Designing a minibinder for FlgN

The target is the flagellar protein FlgN from Piscirickettsia.

Target sequence: MKSKNICSLLDKKLILLNQLLDFLEQETLALQNLAQAELQQIAKAKETCLTQLSPLALAHENLLIEKSYDCTHEGMLDYIQQEVSGKEQAQAKQLWLDITLTLRKCKQINEANGLVIQINQAQISSMLNVIKGAEENTYSSQGAKESTASIKNPRSTA

Starting binder: SKKERRKRIKELKEKEEEMEKDVKALASRYLYRKLEYGMDDDGDDGDDGKKKRRRRRRLFLAFFLEAIIVRLLALQKLRVKLFIAKMEAMEGRE

Predicted starting complex, target first:
């Protein structure tokens, strides 16, 4: 259902932002347990949320631009005051406040999760280097065997 | 400022594009390494040295796959960050 009403648009944005927040909170917990399959499912869900949010963000900007309001916080407040009926002005202001607060929470959790992801990346890279180093040491010893031909077993590998 | 915010968004978009390329490159390296190891693993092997090498290669592939998954998580985190930066342009914050 598509709505041209600012309150309906803000409500749809808030619903999707709350879903994004919920997925970010689920990610925090999944990172604590290194639940890889769950983390992949959450990543897909976050991407779907972003895909749904993008056209709503564009539609929101277009409503302001159509009436010659700046796409800023002040422009939004002016838009609500001048273009929204008095009955709906309080609802629009509350929805805009809730969107702002929810976005702030998403930002904070996303950055915190990002730090944990960076730590995991470093740990995995270190483990790969250890495994690769052990492989190289084995090859160095067996490379001499391989080059000088283990006569009974002439297998050659990289 | 509005110009600084647009510059920040442009930088994040460039980073997102670079990280996506990096993930694709890692996936290609994984597939190549998996094929290379698979060719060596087709032989019947009673040699203890080859058994140790096969086990290490399998372990390496498992961790390499985990590295790709974690890199995908980093990419998704960056995409959320980019979206938030675009939304903050309208909120007038920072």
């Amino acid at each position: 259902m598509k709505s041209k009403n600012i309150c309906s648009l803000l409500d749809k944005k808030l619903i999707l932002l709350n879903q994004l927040l919920d997925f970010l909170e689920q990610e925090t917990l999944a990172l604590q347990n290194l639940a890889q399959a769950e983390l992949q499912q959450i990543a897909k869900a976050k991407e779907t949320c972003l895909t749904q949010l993008s056209p709503l963000a564009l539609a929101h900007e277009n409503l302001l631009i159509e009436k010659s309001y700046d796409c800023t916080h002040e422009g939004m407040l002016d838009y609500i005051q001048q273009e929204v009926s008095g009955k709906e002005q309080a609802q629009a202001k509350q929805l805009w406040l809730d969107i702002t607060l929810t976005l702030r929470k998403c930002k904070q959790i996303n950055e915190a999760n990002g730090l944990v992801i960076q730590i995991n990346q470093a740990q995995i890279s270190s483990m790969l280097n250890v495994i690769k180093g052990a492989e190289e040491n084995t090859y160095s010893s067996q490379g001499a065997k391989e080059s000088t031909a283990s006569i009974k077993n002439p297998r050659s590998t990289a | 400022s509005k110009k600084e915010r647009r510059k920040r968004i442009k930088e994040l978009k460039e980073k997102e594009e670079e990280m996506e390329k990096d993930v694709k490159a890692l996936a290609s390296r994984y597939l190549y390494r998996k094929l290379e190891y698979g060719m060596d693993d087709d032989g019947d092997d009673g040699d203890d040295g080859k058994k140790k090498r096969r086990r290490r290669r399998r372990l390496f592939l498992a961790f390499f796959l985990e590295a790709i998954i974690v890199r995908l998580l980093a990419l998704q985190k960056l995409r959320v960050k980019l979206f938030i930066a675009k939304m903050e342009a309208m909120e007038g914050r920072e």

All structures and binding outcomes here are computer predictions, not measurements.

What happens when the binder takes R to Q at position 53 and E to D at position 91? R53 has no steady partner, while E91, in a loop, rests on target W96. The result is a large predicted loss. The binder shifts, and neither new residue holds a contact. The shorter aspartate may fall short of W96, but the two mutations cannot be separated.

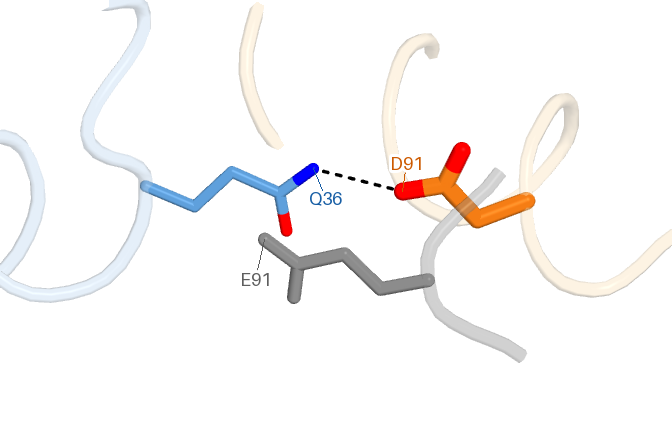
E to D at position 91 near target Q36, with the old binder overlaid on the new pose (old side chain gray, new orange, target blue). Only one of the repeated predictions is pictured each time, with dashes for its possible hydrogen bonds; the discussion ignores those that don't recur across predictions.

How does the binder respond to Y to H at position 37 and R to Y at position 93? Y37, in the first helix, grazes target E135, and loop residue R93 has no lasting contact. The mutant is predicted to be neutral and is not kept. Neither replacement engages the target. Binder R79 and E91 lose contact with target E47 and W96, respectively, suggesting that these pairings are dispensable.

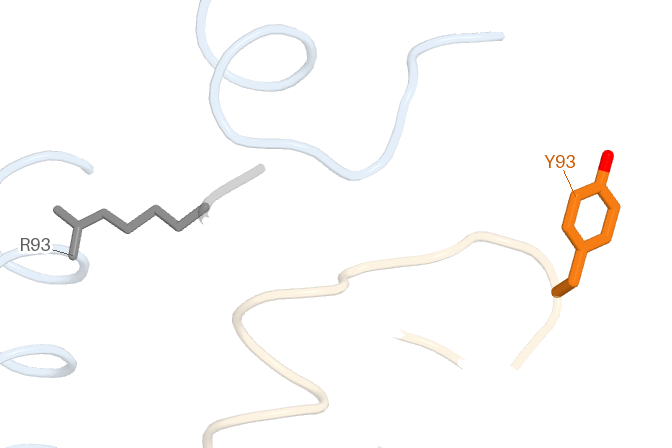
R to Y at position 93, with the old binder overlaid on the new pose and no target residue close enough to draw.

What about F to E at position 60, R to G at position 79 and M to L at position 90, all in the second helix? F60 lies against target L128 and I131, and R79 forms a salt bridge with target E47. M90 sits among target H60, E61, C71 and W96, with a backbone hydrogen bond to H73. The mutant is predicted to bind far more weakly. It docks differently, with E60 paired to target K107, G79 brushing target Q36 and L90 disengaged. A charge probably suits the hydrophobic patch poorly, and glycine may loosen the helix.

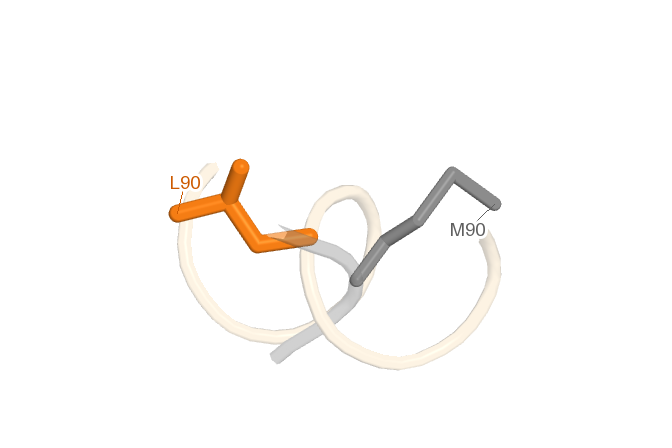
M to L at position 90, with the binders overlaid and no target residue within drawing range.

What follows from L to R at position 59, F to V at position 60 and G to S at position 92? L59 and F60 share target I131, F60 also meets L128, and G92 skims target H73. The predicted effect is strongly negative. The binder shifts, all three positions disengage, and its M87 and M90 lose contacts too. A charged residue and a smaller one likely cover the hydrophobic patch less well.

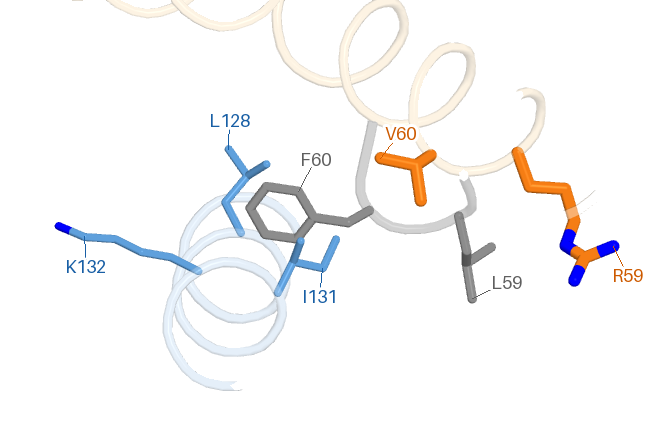
F to V at position 60 and L to R at position 59, with target L128, I131 and K132.

How do F to L at position 83 and A to G at position 89 fare? F83 covers target L50 and L53, while A89 just reaches target C71. The pair is predicted to be deleterious. In a different pose, L83 meets target I117, N120 and Q121. Glycine may weaken the helix, but the contacts do not establish a cause.

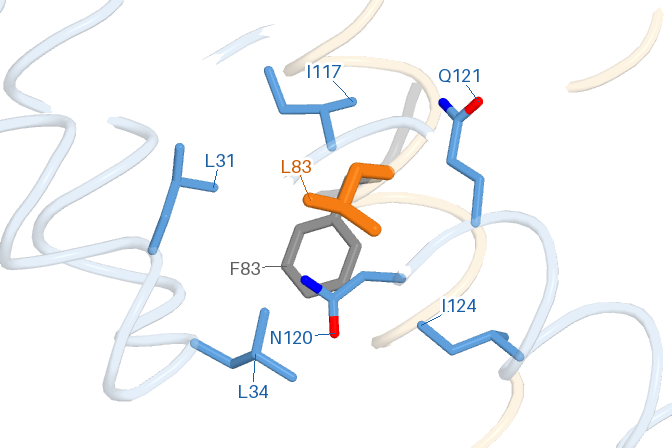
F to L at position 83, with the binders overlaid near target I117, N120 and Q121.

What do F to H at position 63 and L to F at position 73 do? F63 nestles against target M127, L128 and I131, and L73 against target L39 and I117. They are expected to reduce affinity sharply. Both positions keep their partners, F73 adds target Q40 and A43, and binder E91 pairs with target R104. However, binder I69, Q76 and K77 lose interactions. Histidine may be too polar for its neighbors, or the new ring at 73 may crowd the interface.

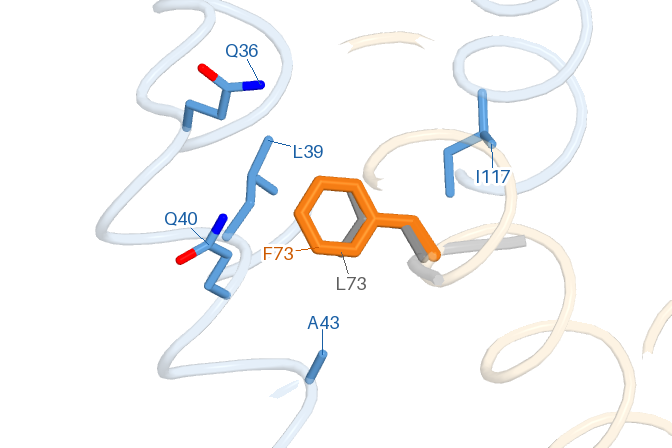
L to F at position 73, with target Q36, L39, Q40, A43 and I117.

What comes of F to A at position 83 with E to K at position 88? F83 touches target L50 and L53, and E88 forms a salt bridge with target K107. The predicted loss is large. The mutant cannot be placed reliably, so its contacts are unknown. Repulsion between the new lysine and target K107 is a plausible contributor.

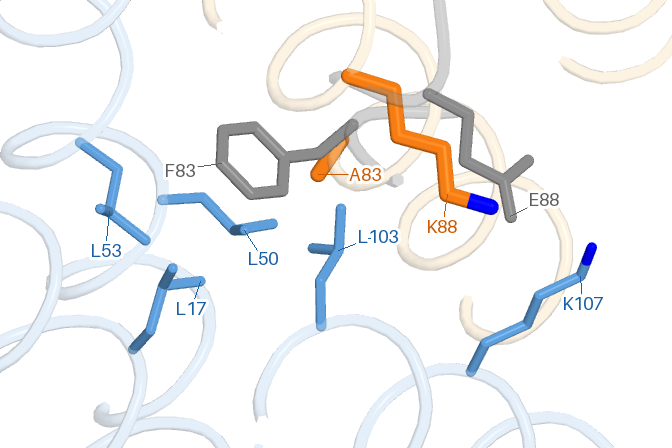
F to A at position 83 and E to K at position 88, laid onto the earlier pose near target L50, L53 and K107.

What if the mutations are D to S at position 47, R to Q at position 57 and M to S at position 90? Loop residue D47 has no stable partner, R57 hydrogen-bonds to target Y139, and M90 occupies the site around target W96. The mutant is predicted to be strongly deleterious. The binder relocates, leaving S47 and Q57 unengaged and S90 against target L128. Small, polar serine probably cannot replace methionine's packing, though the lost hydrogen bond at 57 may also matter.

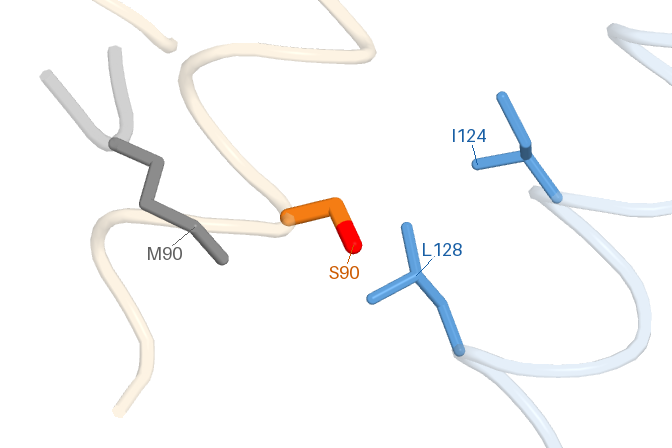
M to S at position 90, with the binders overlaid near target I124 and L128.

How does F to M at position 64 combine with F to A at position 83? F64 only brushes target L128, while F83 rests on target L50 and L53. Predicted binding is about unchanged, and the starting binder remains the running best. M64 still brushes L128, and A83 scarcely reaches L50. Binder M87 and M90 pick up target L17 and L64, respectively, perhaps compensating. The ring at 83 appears dispensable, which casts suspicion on the earlier companion mutations at 88 and 89.

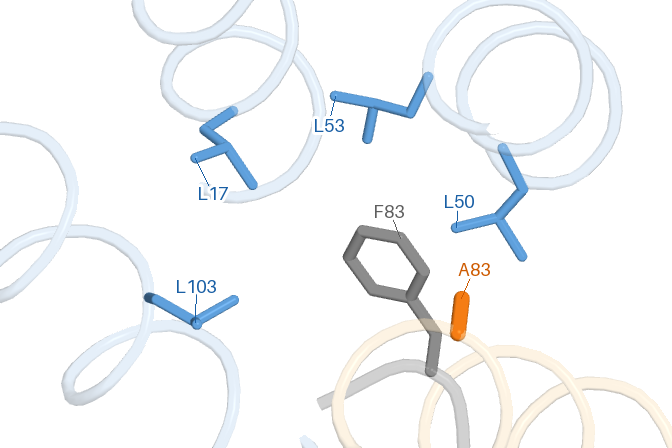
F to A at position 83, with target L17, L50, L53 and L103.

What is the effect of I to F at position 69 and Q to N at position 76? I69 touches target Q40, and Q76 lies against target A43, K46 and E47, hydrogen-bonding to E47. The mutant is predicted to bind more tightly and becomes the running best. F69 spreads across target L34, Q36, L39 and Q40, while N76 hydrogen-bonds to K46, E47 and the backbone of A43. Broader packing, a better-placed amide or both may be responsible.

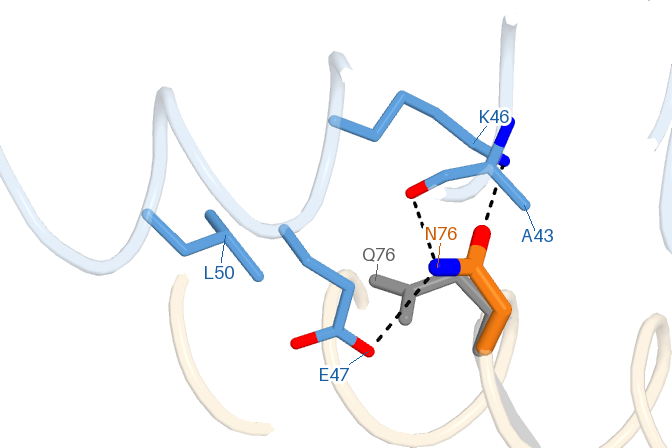
Q to N at position 76, with target A43, K46, E47 and L50.

How does this running best respond to R to D at position 71, V to I at position 80 and G to A at position 92? R71 grazes target Q121, V80 sits against target N110, and G92 now lacks a steady partner. A large predicted loss follows. The binder docks differently, with D71 on target N110, I80 disengaged and A92 skimming target I131 and E135. The charge reversal or the extra bulk at 80 could be the cause, but the contacts do not settle it.

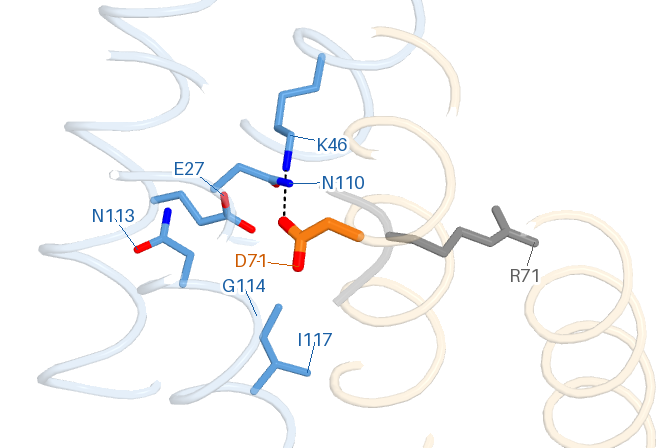
R to D at position 71, with the binders overlaid near target N110, N113 and G114.

What happens with R to L at position 56, V to L at position 70 and K to N at position 77? R56 touches target E135 and hydrogen-bonds to T138, and V70 meets target L34, N120, Q121 and I124. K77 contacts target N110 and G114 and forms a salt bridge with E111. The combination is predicted to be beneficial and becomes the running best. L56 lies on target I131, A134 and E135, and L70 keeps its partners except L34. N77 adds hydrogen bonds to target N110, and binder K52 and R53 engage target T138. New hydrophobic packing and hydrogen bonding may outweigh the salt bridges that binder positions 77 and 81 lose with E111, though no single mutation can be credited.

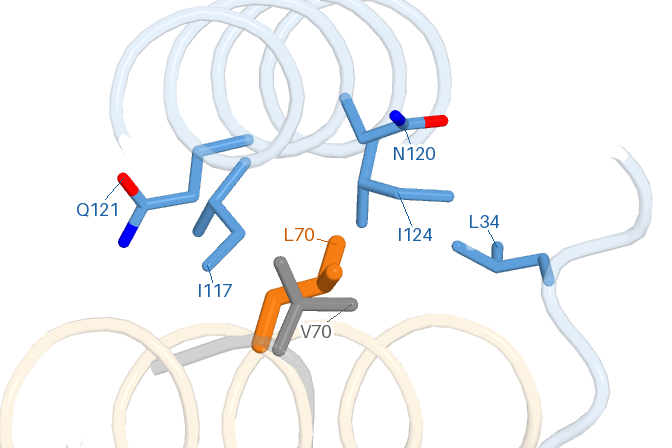
V to L at position 70, with target L34, I117, N120, Q121 and I124.

Where do A to R at position 74 and E to K at position 88 lead? A74 lightly touches target I117 and Q121, and E88 pairs with target K107. They are expected to reduce affinity greatly. In a different pose, R74 meets target L50 and K88 grazes target Q36 and Q40. Both mutants carrying K88 fare poorly, consistent with charge repulsion, although arginine may also be too bulky at 74.

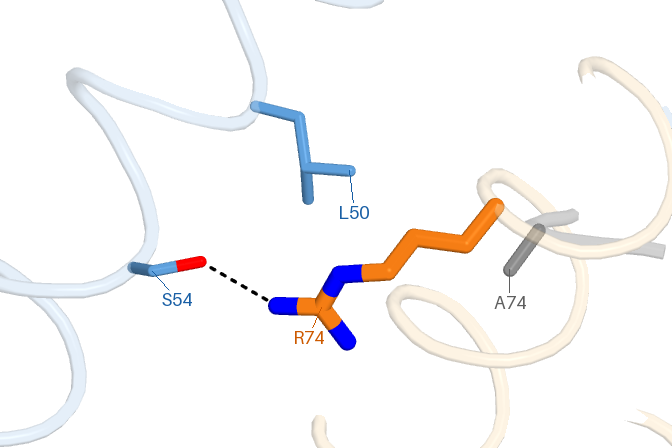
A to R at position 74, with the binders overlaid near target L50 and S54.

What about L to A at position 35, F to Y at position 63 and E to L at position 66? L35 has no steady target contact, F63 touches target I124, M127, L128 and I131, and E66 shares I124. The predicted effect is neutral, so the running best stands. Y63 and L66 keep the same partners, and A35 has none. Tyrosine probably preserves the packing of the original ring.

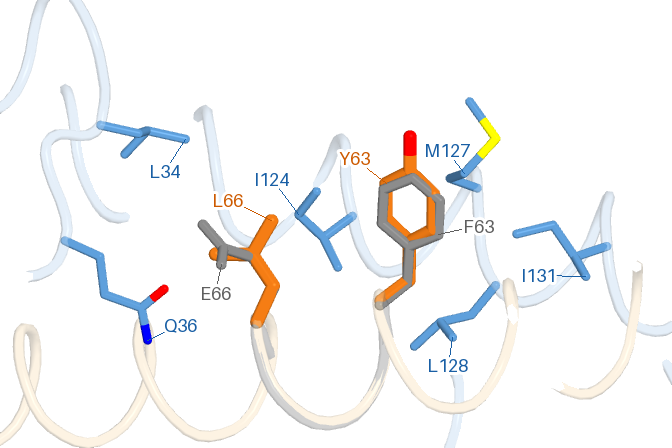
F to Y at position 63 and E to L at position 66, with target I124, M127, L128 and I131.

How does F to Y at position 63 fare alongside E to M at position 91? F63 sits on the same hydrophobic patch, and E91 lies against target W96, T100 and L103. This mutant is predicted to bind about as tightly and is not carried forward. Y63 additionally reaches target K152, N153 and P154, M91 adds target I99 and a backbone hydrogen bond to H73, and binder K52 engages the target's tail. The contacts do not explain why no predicted gain follows.

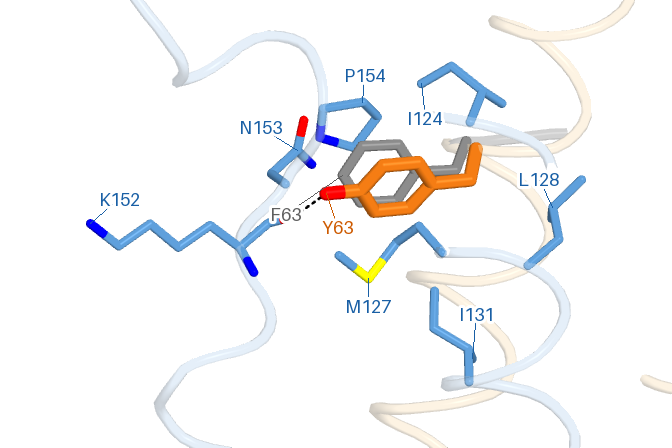
F to Y at position 63, with target I124, M127, L128, I131, K152, N153 and P154.

The best design overall carries L56, F69, L70, N76 and N77: SKKERRKRIKELKEKEEEMEKDVKALASRYLYRKLEYGMDDDGDDGDDGKKKRRRLRRLFLAFFLEAIFLRLLALNNLRVKLFIAKMEAMEGRE

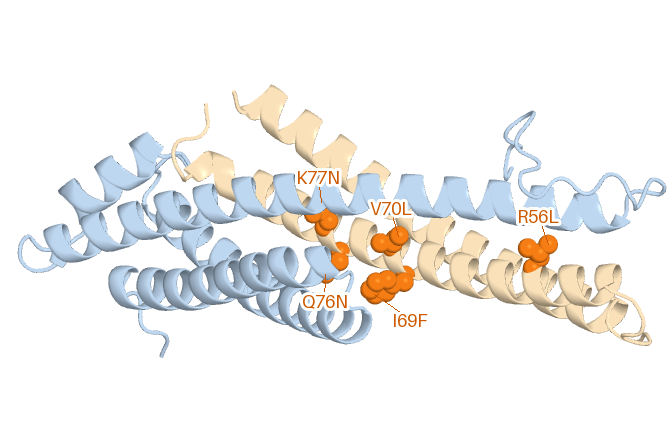
The final complex, with the target pale blue, the binder pale orange and the side chains that differ from the start as orange spheres.

The predictions favor a binder whose second helix lays hydrophobic side chains along the target. Binder L56, L59, F60 and either F or Y at 63 cover the patch around target L128 and I131. In the middle, binder F69, L70 and L73 meet the surface around target L39, I117 and I124. Farther along, binder I84, M87 and M90 pack around target L103 and W96. Among polar residues, the predictions favor short amides at 76 and 77 for target K46, E47 and N110, arginine at 57 for target E135 and Y139, and an acid at 88 opposite target K107. Binder positions 64, 66 and 83 appear more tolerant, and 91 accepts methionine.

Because mutations always come in groups, these individual preferences are inferences. The predictions disfavor charged or smaller residues at 59 and 60, lysine at 88, replacing M90, and glycine within the helix. They also suggest caution with histidine at 63, aspartate at 71 or 91, and added bulk at 73, 74 or 80.